Antibody Fv substitutions against a Paraburkholderia cytoplasmic protein

The target was a cytoplasmic protein from Paraburkholderia, or possibly one domain of it: MIKDKALALEVCNRMLKINGSLDEAIVFVQAHCSAEELDIFKQAMGEVMYMVFEQALIPIYKQHPDLVPEGQRVSGITD

The starting Fv, with each chain numbered sequentially, was: VH: QVQLVQSGAEVKKPGASVKVSCKAFGYTFTDFFIHWVRQAPGQGLEWVGWIAPNAGVTNYAQKFQGRVTMTRDTSISTAYMELSRLRSDDTAVYYCARGSFSLWFFDIWGQGTMVTVSS VL: DIQMTQSPSSVSASVGDRVTIACRASESIKFMLNWYQQRPGKAPQLLIYAAKNLESGVPSRFSGSGSGTDFTLTINSLQPEDFATYYCQQHYGSVDTFGGGTKLEIK

Structure prediction before any mutation:
């Protein structure tokens, strides 16, 4: 995916920040919106967060296994 | 080692309250949701709710709304679940579980806390 | 709430057998279905996430398939350690729900 390890690390950090921001948006919707709105939003963002993990993070982790964050479990990489 | 360690077993009378603790080790506590799941003897798993530890925002299953309170203390990486007005059918093992930051699946589980409600 | 129905509720099988466990959702949950294994007296452990992806350390004899409302967990060539209860769980709705469980027993 990204050959240079230092650049790969920076990309991973940016992708993780994006997923963290999506989690924060879900929390905001729970706190301020209806249960129906939360259902719809969480469903949509869950799909987006999974695609970030599957399409961006996993390919980088396969090339650079030591970039997997400490305390994280990633199938076929950290075991 | 990433793990969740729960408080010990409780025996309560109907009408009382119970508060179970769940202490996190080996990861950044505020990066993940904590879910609570219970299992009555010989029965299946039942989701109780979640707490987002950073903001303290909670979401409860409708069955428990009004009787459950989930809190946390981020300074000691500990989540709590309090269940009030206990009934005999609240007798169960109560688990805490960490949700993956990306996918909301429960990748790390506490050992469980047996709560027995008997007259 | 999204209801999850597992079948069968129990199954007896021998070491080396192939077992298939079904899970049906009351409405589409797309791929947002997880499988857990629970051994007696132990906490559940994540087995499969997002319908088909094996969690870290899970043997390749386990597989998941399906999308929408109908999902299956398959265990090829059962081993002694596979005798446990298996639960499906959806996380598509705002409220997570589990199937009723399938107890896999040695014949």
């Amino acid at each position: 995916m990204i050959k240079d390890k230092a650049l790969a690390l920076e990309v991973c950090n940016r992708m993780l920040k994006i997923n963290g921001s999506l989690d924060e948006a879900i929390v905001f919707v729970q706190a301020h919106c209806s249960a129906e709105e939360l259902d719809i939003f969480k469903q949509a963002m869950g799909e987006v967060m999974y695609m970030v993990f599957e399409q961006a993070l996993i390919p980088i982790y396969k090339q650079h296994p030591d970039l997997v964050p400490e305390g994280q479990r990633v199938s076929g990489i950290t075991d | 080692q990433v793990q969740l360690v729960q408080s010990g077993a409780e025996v309560k009378k109907p009408g009382a309250s119970v508060k179970v603790s769940c202490k996190a080790f080996g990861y950044t506590f505020t990066d993940f949701f904590i879910h609570w799941v219970r299992q009555a003897p010989g029965q299946g798993l039942e989701w109780v709710g979640w707490i987002a530890p950073n903001a303290g925002v909670t979401n409860y299953a409708q069955k428990f709304q009004g009787r459950v309170t989930m809190t946390r203390d981020t300074s000691i990486s500990t989540a709590y679940m309090e269940l009030s007005r206990l009934r005999s059918d609240d007798t169960a093992v109560y688990y805490c579980a960490r949700g993956s930051f990306s996918l909301w699946f429960f990748d790390i589980w506490g050992q469980g806390t047996m709560v027995t409600v008997s007259s | 709430d999204i209801q999850m129905t597992q079948s069968p509720s129990s199954v007896s099988a021998s070491v080396g057998d192939r077992v298939t466990i079904a899970c049906r959702a009351s409405e589409s949950i797309k791929f947002m279905l997880n499988w857990y294994q629970q051994r007696p007296g132990k906490a559940p452990q994540l087995l499969i996430y997002a319908a088909k992806n094996l969690e870290s350390g899970v043997p390749s004899r386990f597989s998941g398939s399906g999308s929408g409302t109908d999902f299956t967990l398959t265990i090829n060539s059962l081993q002694p350690e596979d005798f446990a209860t298996y639960y499906c769980q959806q996380h598509y709705g705002s409220v997570d729900t589990f199937g009723g469980g399938t107890k896999l027993e040695i014949k």

All structures and binding outcomes described here were computational predictions, and none was measured.

The first mutant carried light-chain N53Y in CDR-L2, and its predicted affinity was higher than that of the starting design. Asn53 had hydrogen-bonded to target Tyr50, whereas the new tyrosine bonded to target Glu54, one helical turn further along. The longer side chain probably helped by bringing a hydroxyl within reach of a carboxylate, a good hydrogen-bond acceptor. This mutant became the baseline.

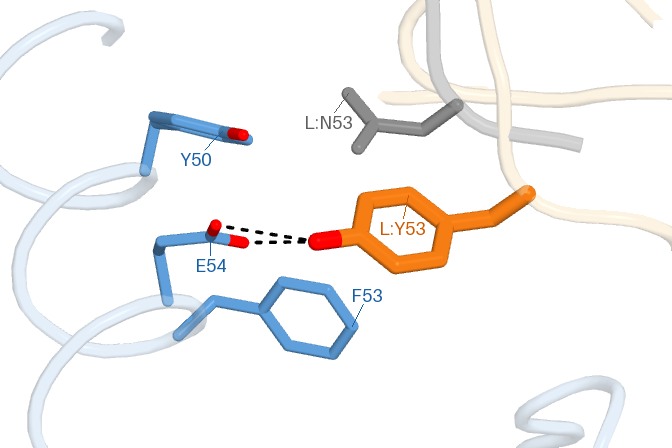
Light-chain N53Y with target Tyr50, Phe53 and Glu54, showing the old side chain in gray, the new one in orange and target residues in blue. Here and below, any dashes link polar atoms that lie close in one sampled model; the description keeps to bonds found in a majority of the models.

Combining heavy-chain A52G in CDR-H2 with heavy-chain L103W in CDR-H3 lowered predicted affinity sharply. In the baseline, Ala52 lay against target Val27, while Leu103 had no consistent partner. The mutant could not be placed reliably on the target. Glycine removes a methyl group and loosens the backbone, and tryptophan demands more room, so either substitution could have been responsible. Neither was kept.

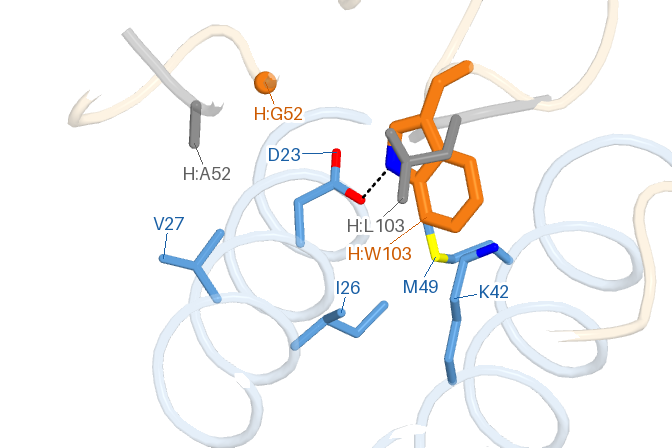
Heavy-chain A52G and L103W with target Asp23, Ile26, Val27, Lys42 and Met49.

Heavy-chain N59S in CDR-H2 left predicted affinity about the same. Serine rested against target Gln30 as asparagine had, suggesting that either small polar side chain could serve there. Elsewhere, light-chain Leu54 picked up a contact with target Ser75. The baseline retained Asn59.

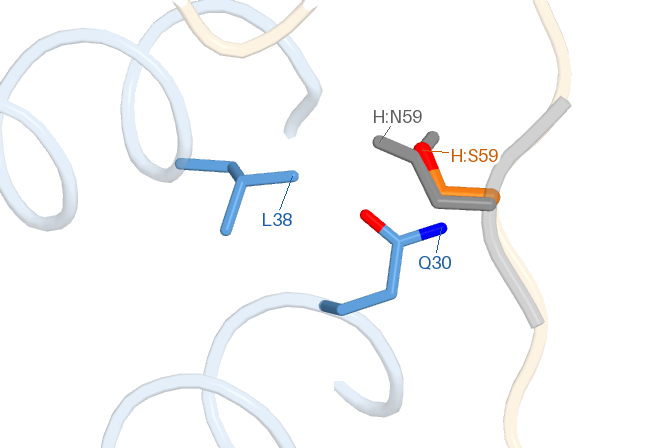
Heavy-chain N59S with target Gln30 and Leu38.

Light-chain Y92L in CDR-L3 was expected to reduce affinity. The tyrosine had lain against target Gln43 and hydrogen-bonded to target Glu47, but the leucine mutant gave no dependable bound structure. A branched, purely hydrophobic side chain may have suited this polar patch poorly, although there were no new contacts from which to judge. The substitution was dropped.

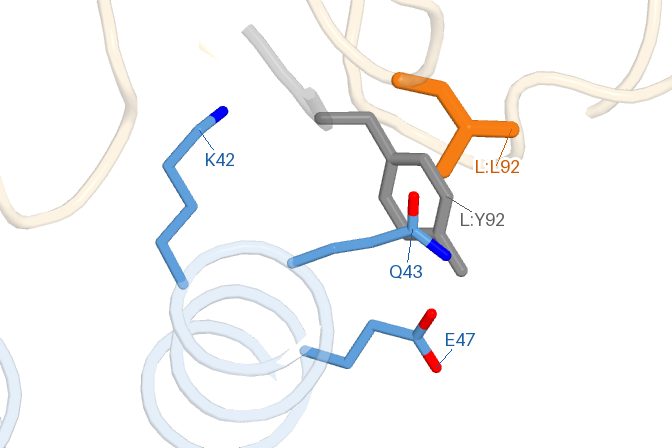
Light-chain Y92L with target Lys42, Gln43 and Glu47.

With heavy-chain W104V in CDR-H3, the Fv was less likely to bind, by the model. Trp104 had nestled against target Met49 and Tyr50, and with valine the position of the Fv became uncertain. Valine was probably too small to cover the hydrophobic surface reached by the broad indole ring. The tryptophan stayed.

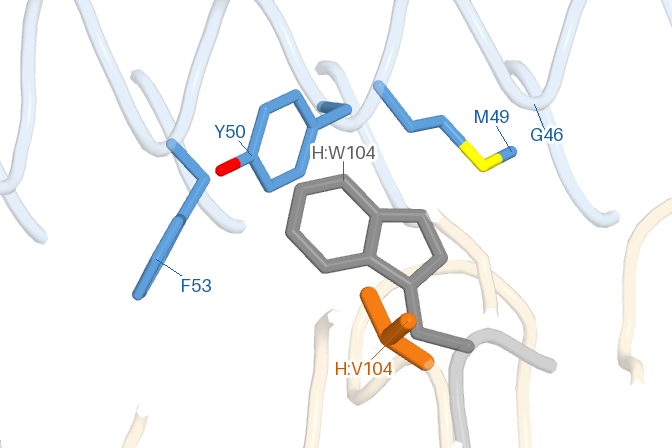
Heavy-chain W104V with target Gly46, Met49, Tyr50 and Phe53.

The next mutant joined heavy-chain G26Y in CDR-H1 to W50S and N59Q in CDR-H2, and predicted affinity decreased. Gly26 had made no consistent contact, while Trp50 and Asn59 both touched target Gln30. No trustworthy arrangement emerged for the mutant. Loss of the large ring beside that glutamine was a plausible cause, but the effects of the three substitutions could not be separated. All were discarded.

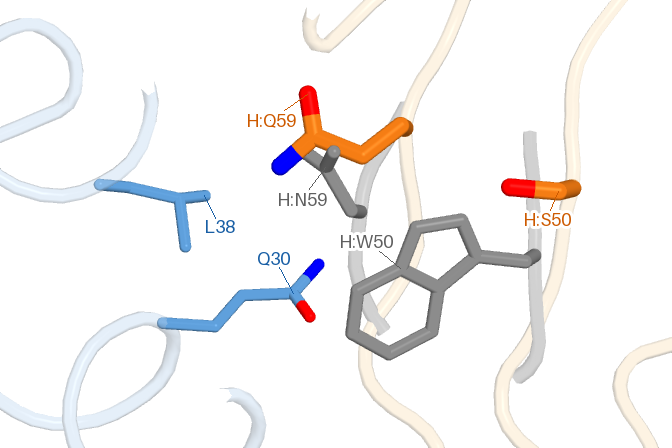
Heavy-chain W50S and N59Q with target Gln30 and Leu38.

Light-chain F31H in CDR-L1 and E55Q in CDR-L2 were together expected to enhance affinity. His31 preserved the contact that phenylalanine had made with target Tyr50. Glu55 had leaned on target Arg73, whereas Gln55 met target Gly71 and hydrogen-bonded to its backbone. Light-chain Tyr49 also gained a contact with target Gln72, and light-chain Tyr53 with target Ile58. Unlike a carboxylate, an amide can donate a hydrogen bond to a backbone carbonyl, which may have suited this target loop, though neither substitution was tested alone. Both entered the baseline.

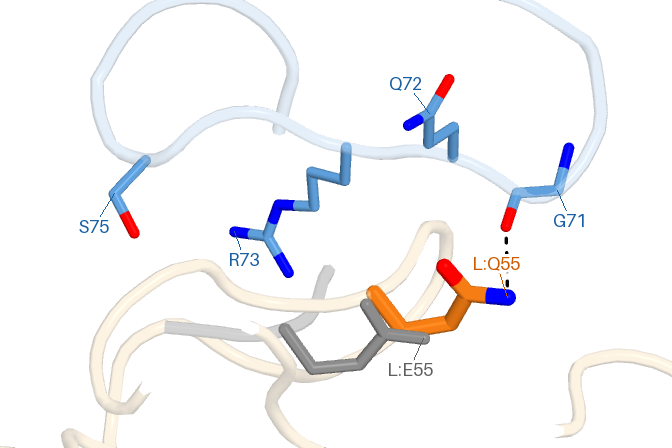
Light-chain E55Q with target Gly71, Gln72, Arg73 and Ser75.

Predicted affinity was essentially unchanged by heavy-chain S102T in CDR-H3. Serine had sat against target Asn19 and Met49, while threonine only grazed these and target Leu16. Heavy-chain Leu103 and light-chain Ala50 gained contacts with target Tyr50, and light-chain Ser56 replaced light-chain Tyr49 against target Gln72. The gains and losses may have offset one another. Ser102 was retained.

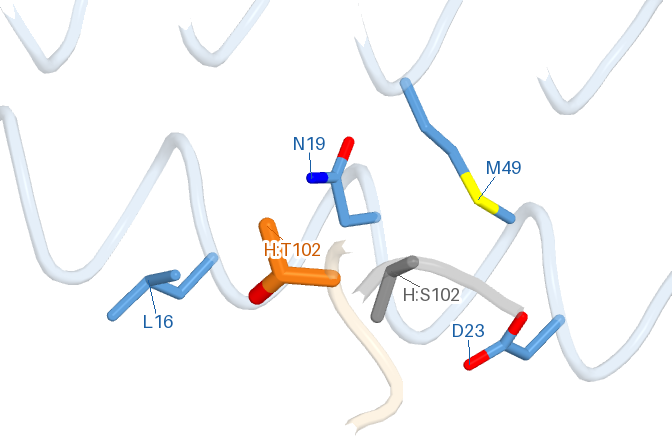
Heavy-chain S102T with target Leu16, Asn19, Asp23 and Met49.

Heavy-chain A52Y and N54K in CDR-H2, made with S100T in CDR-H3, increased predicted affinity. Tyr52 kept alanine's contact with target Val27 and also reached target Glu24, lying against it and forming a hydrogen bond. Asn54 and Ser100 had lacked stable partners; Lys54 now formed a salt bridge with the same glutamate, while Thr100 only brushed target Asp23. In the light chain, Ala50 met target Tyr50, and Ser56 took over from Tyr49 at target Gln72. Giving the glutamate both a donor and a positive charge was a likely explanation, although the share of each substitution was unknown. All three were carried forward.

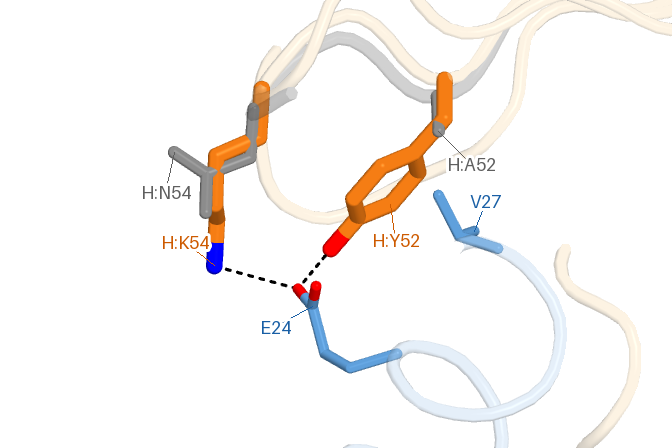
Heavy-chain A52Y and N54K with target Glu24 and Val27.

A mutant pairing heavy-chain S102L in CDR-H3 with light-chain Y92Q in CDR-L3 had lower predicted affinity. Leu102 touched target Asn19, as serine had. Gln92 stayed against target Gln43 but lost the tyrosine's packing and hydrogen bond with target Glu47, as well as a backbone hydrogen bond to target Lys42. Light-chain Leu54 and Val58 also lost their hold on target Arg73. The losses were all in the light chain, but the bulkier Leu102 could also have caused them by shifting the Fv. The baseline was left as it was.

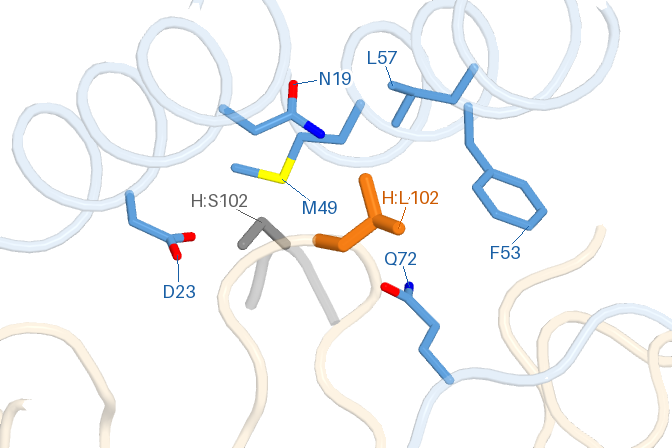
Heavy-chain S102L with target Asn19, Asp23, Met49, Phe53, Leu57 and Gln72.

Light-chain K52F in CDR-L2 made binding less likely, by the model. The lysine had been in marginal contact with target Tyr50, Glu54 and Ser75, and phenylalanine skimmed only the tyrosine. Light-chain Ala50 and Ser56 came away from target Tyr50 and Gln72, respectively. A positive charge near the glutamate may have been useful even without a salt bridge. Lys52 stayed in place.

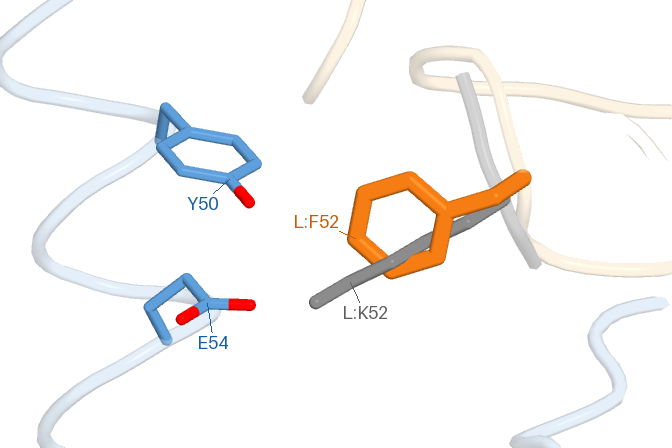
Light-chain K52F with target Tyr50 and Glu54.

Heavy-chain F33M in CDR-H1 together with Y52L in CDR-H2 was expected to reduce affinity greatly. Phe33 had covered target Asp23 and Val27, and Tyr52 had engaged target Glu24 and Val27. The mutant had no convincing placement on the target. Leucine could not supply the tyrosine's hydrogen bond, and neither new side chain offered the acidic residues a polar partner, which may have contributed. The pair was rejected, with the role of each unresolved.

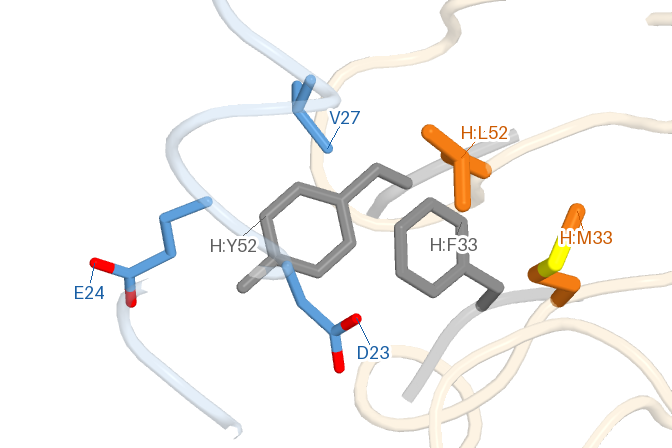
Heavy-chain F33M and Y52L with target Asp23, Glu24 and Val27.

Light-chain H91S and S94A, both in CDR-L3, gave a higher predicted affinity. Ser91 kept the backbone hydrogen bond to target Lys42 but gave up histidine's packing against it. Ala94 still touched target Leu38 and Asp39 and kept the backbone hydrogen bond to the latter, losing the bond made by the serine hydroxyl. Light-chain Ala50 also parted from target Tyr50. These contacts did not explain the improvement, though they suggested that smaller side chains sufficed where the backbone did the bonding. The mutant became the baseline.

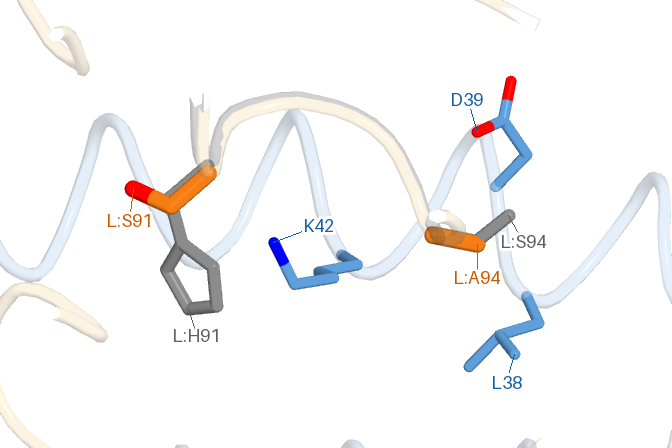
Light-chain H91S and S94A with target Leu38, Asp39 and Lys42.

With heavy-chain F33K in CDR-H1, predicted affinity increased. The phenyl ring had rested on target Asp23 and Val27, whereas lysine formed a salt bridge with the aspartate. Nearby, heavy-chain Ser102 gained a backbone hydrogen bond to target Asn19, and heavy-chain Leu103 and Trp104 reached target Phe53 and Gly46, respectively. Light-chain Leu54 and Ser56 lost their contacts with target Arg73 and Gln72. As the only substitution, lysine accounted for the gain, probably because a positive charge suited the carboxylate better than a nonpolar ring did. It was adopted.

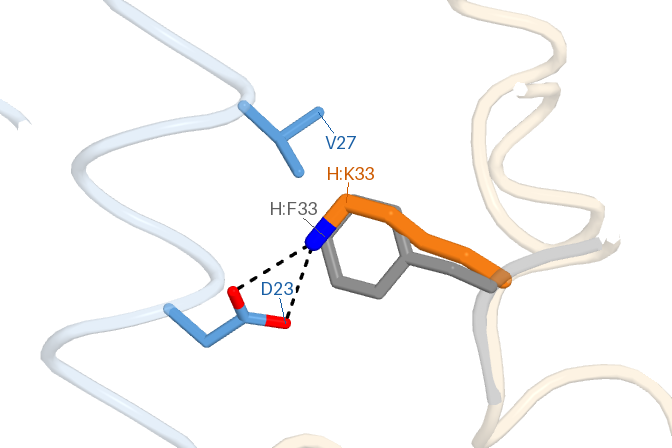
Heavy-chain F33K with target Asp23 and Val27.

Light-chain M32F in CDR-L1 made no appreciable difference to predicted affinity. Both side chains lay over target Gly46, where the lack of a side chain apparently left room for either hydrophobic shape. Target Glu47 gained a salt bridge with light-chain Lys30 but lost its packing against light-chain Tyr92. The baseline kept Met32.

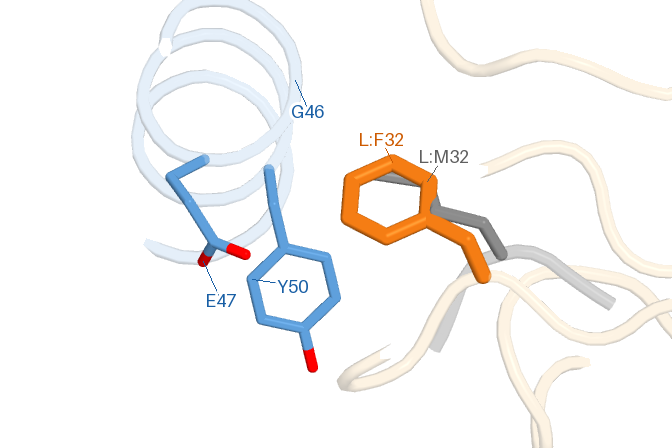
Light-chain M32F with target Gly46, Glu47 and Tyr50.

After light-chain Y92S in CDR-L3, predicted affinity held roughly level. Tyrosine had contacted target Gln43 and Glu47 and hydrogen-bonded to the latter, while serine made only glancing contact with target Lys42 and Gln43. The ring and its hydrogen bond thus seemed dispensable in this baseline. The earlier decrease with Y92L may have reflected leucine's own shape and hydrophobicity, or the different baseline. Serine was not carried forward.

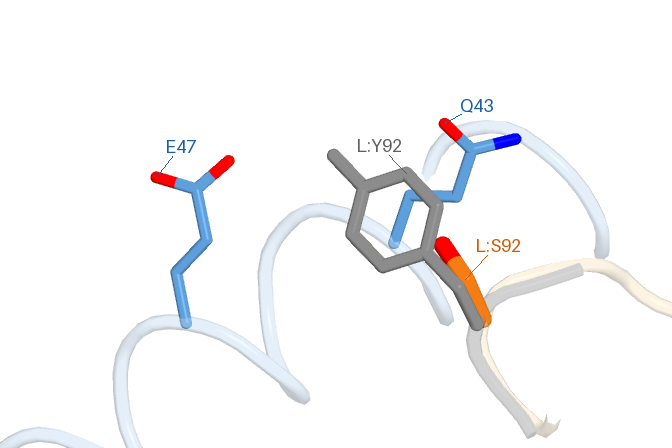
Light-chain Y92S with target Gln43 and Glu47.

The best design overall was the baseline established by heavy-chain F33K, and its predicted affinity was far higher than at the start, with a confidently modelled interface. It contained heavy-chain F33K, A52Y, N54K and S100T, and light-chain F31H, N53Y, E55Q, H91S and S94A.

Its sequence was: VH: QVQLVQSGAEVKKPGASVKVSCKAFGYTFTDFKIHWVRQAPGQGLEWVGWIYPKAGVTNYAQKFQGRVTMTRDTSISTAYMELSRLRSDDTAVYYCARGTFSLWFFDIWGQGTMVTVSS VL: DIQMTQSPSSVSASVGDRVTIACRASESIKHMLNWYQQRPGKAPQLLIYAAKYLQSGVPSRFSGSGSGTDFTLTINSLQPEDFATYYCQQSYGAVDTFGGGTKLEIK

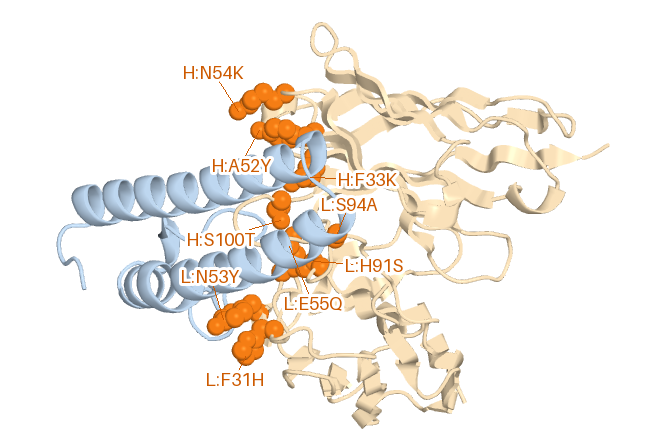
The whole final complex, with the target in pale blue, the Fv in pale orange and side chains that differ from the start as orange spheres.

Taken together, the predictions favored positive charges and hydrogen-bond donors opposite the target's acidic helix residues: heavy-chain Lys33 at target Asp23, heavy-chain Tyr52 and Lys54 at target Glu24, and light-chain Tyr53 at target Glu54. Of these, Lys33 and Tyr53 were supported by single substitutions. The predictions also favored a large aromatic at heavy-chain position 104, where tryptophan ultimately touched target Ile26, Lys42, Gly46 and Met49 and hydrogen-bonded to target Asp23. Evidence from combined substitutions pointed to keeping heavy-chain Trp50 beside target Gln30, a neutral amide at light-chain position 55 beside target Gly71, and small side chains at light-chain positions 91 and 94, whose backbone held target Lys42 and Asp39.

Conservative changes were tolerated at heavy-chain positions 59 and 102 and light-chain position 32, as was serine at light-chain position 92. The predictions argued against shrinking heavy-chain Trp104, putting leucine at light-chain position 92, or trading light-chain Lys52 for a nonpolar ring. They weighed most heavily against the heavy-chain pairs A52G with L103W and F33M with Y52L, both of which altered side chains facing target Val27 without supplying a polar partner for the acidic residues beside it.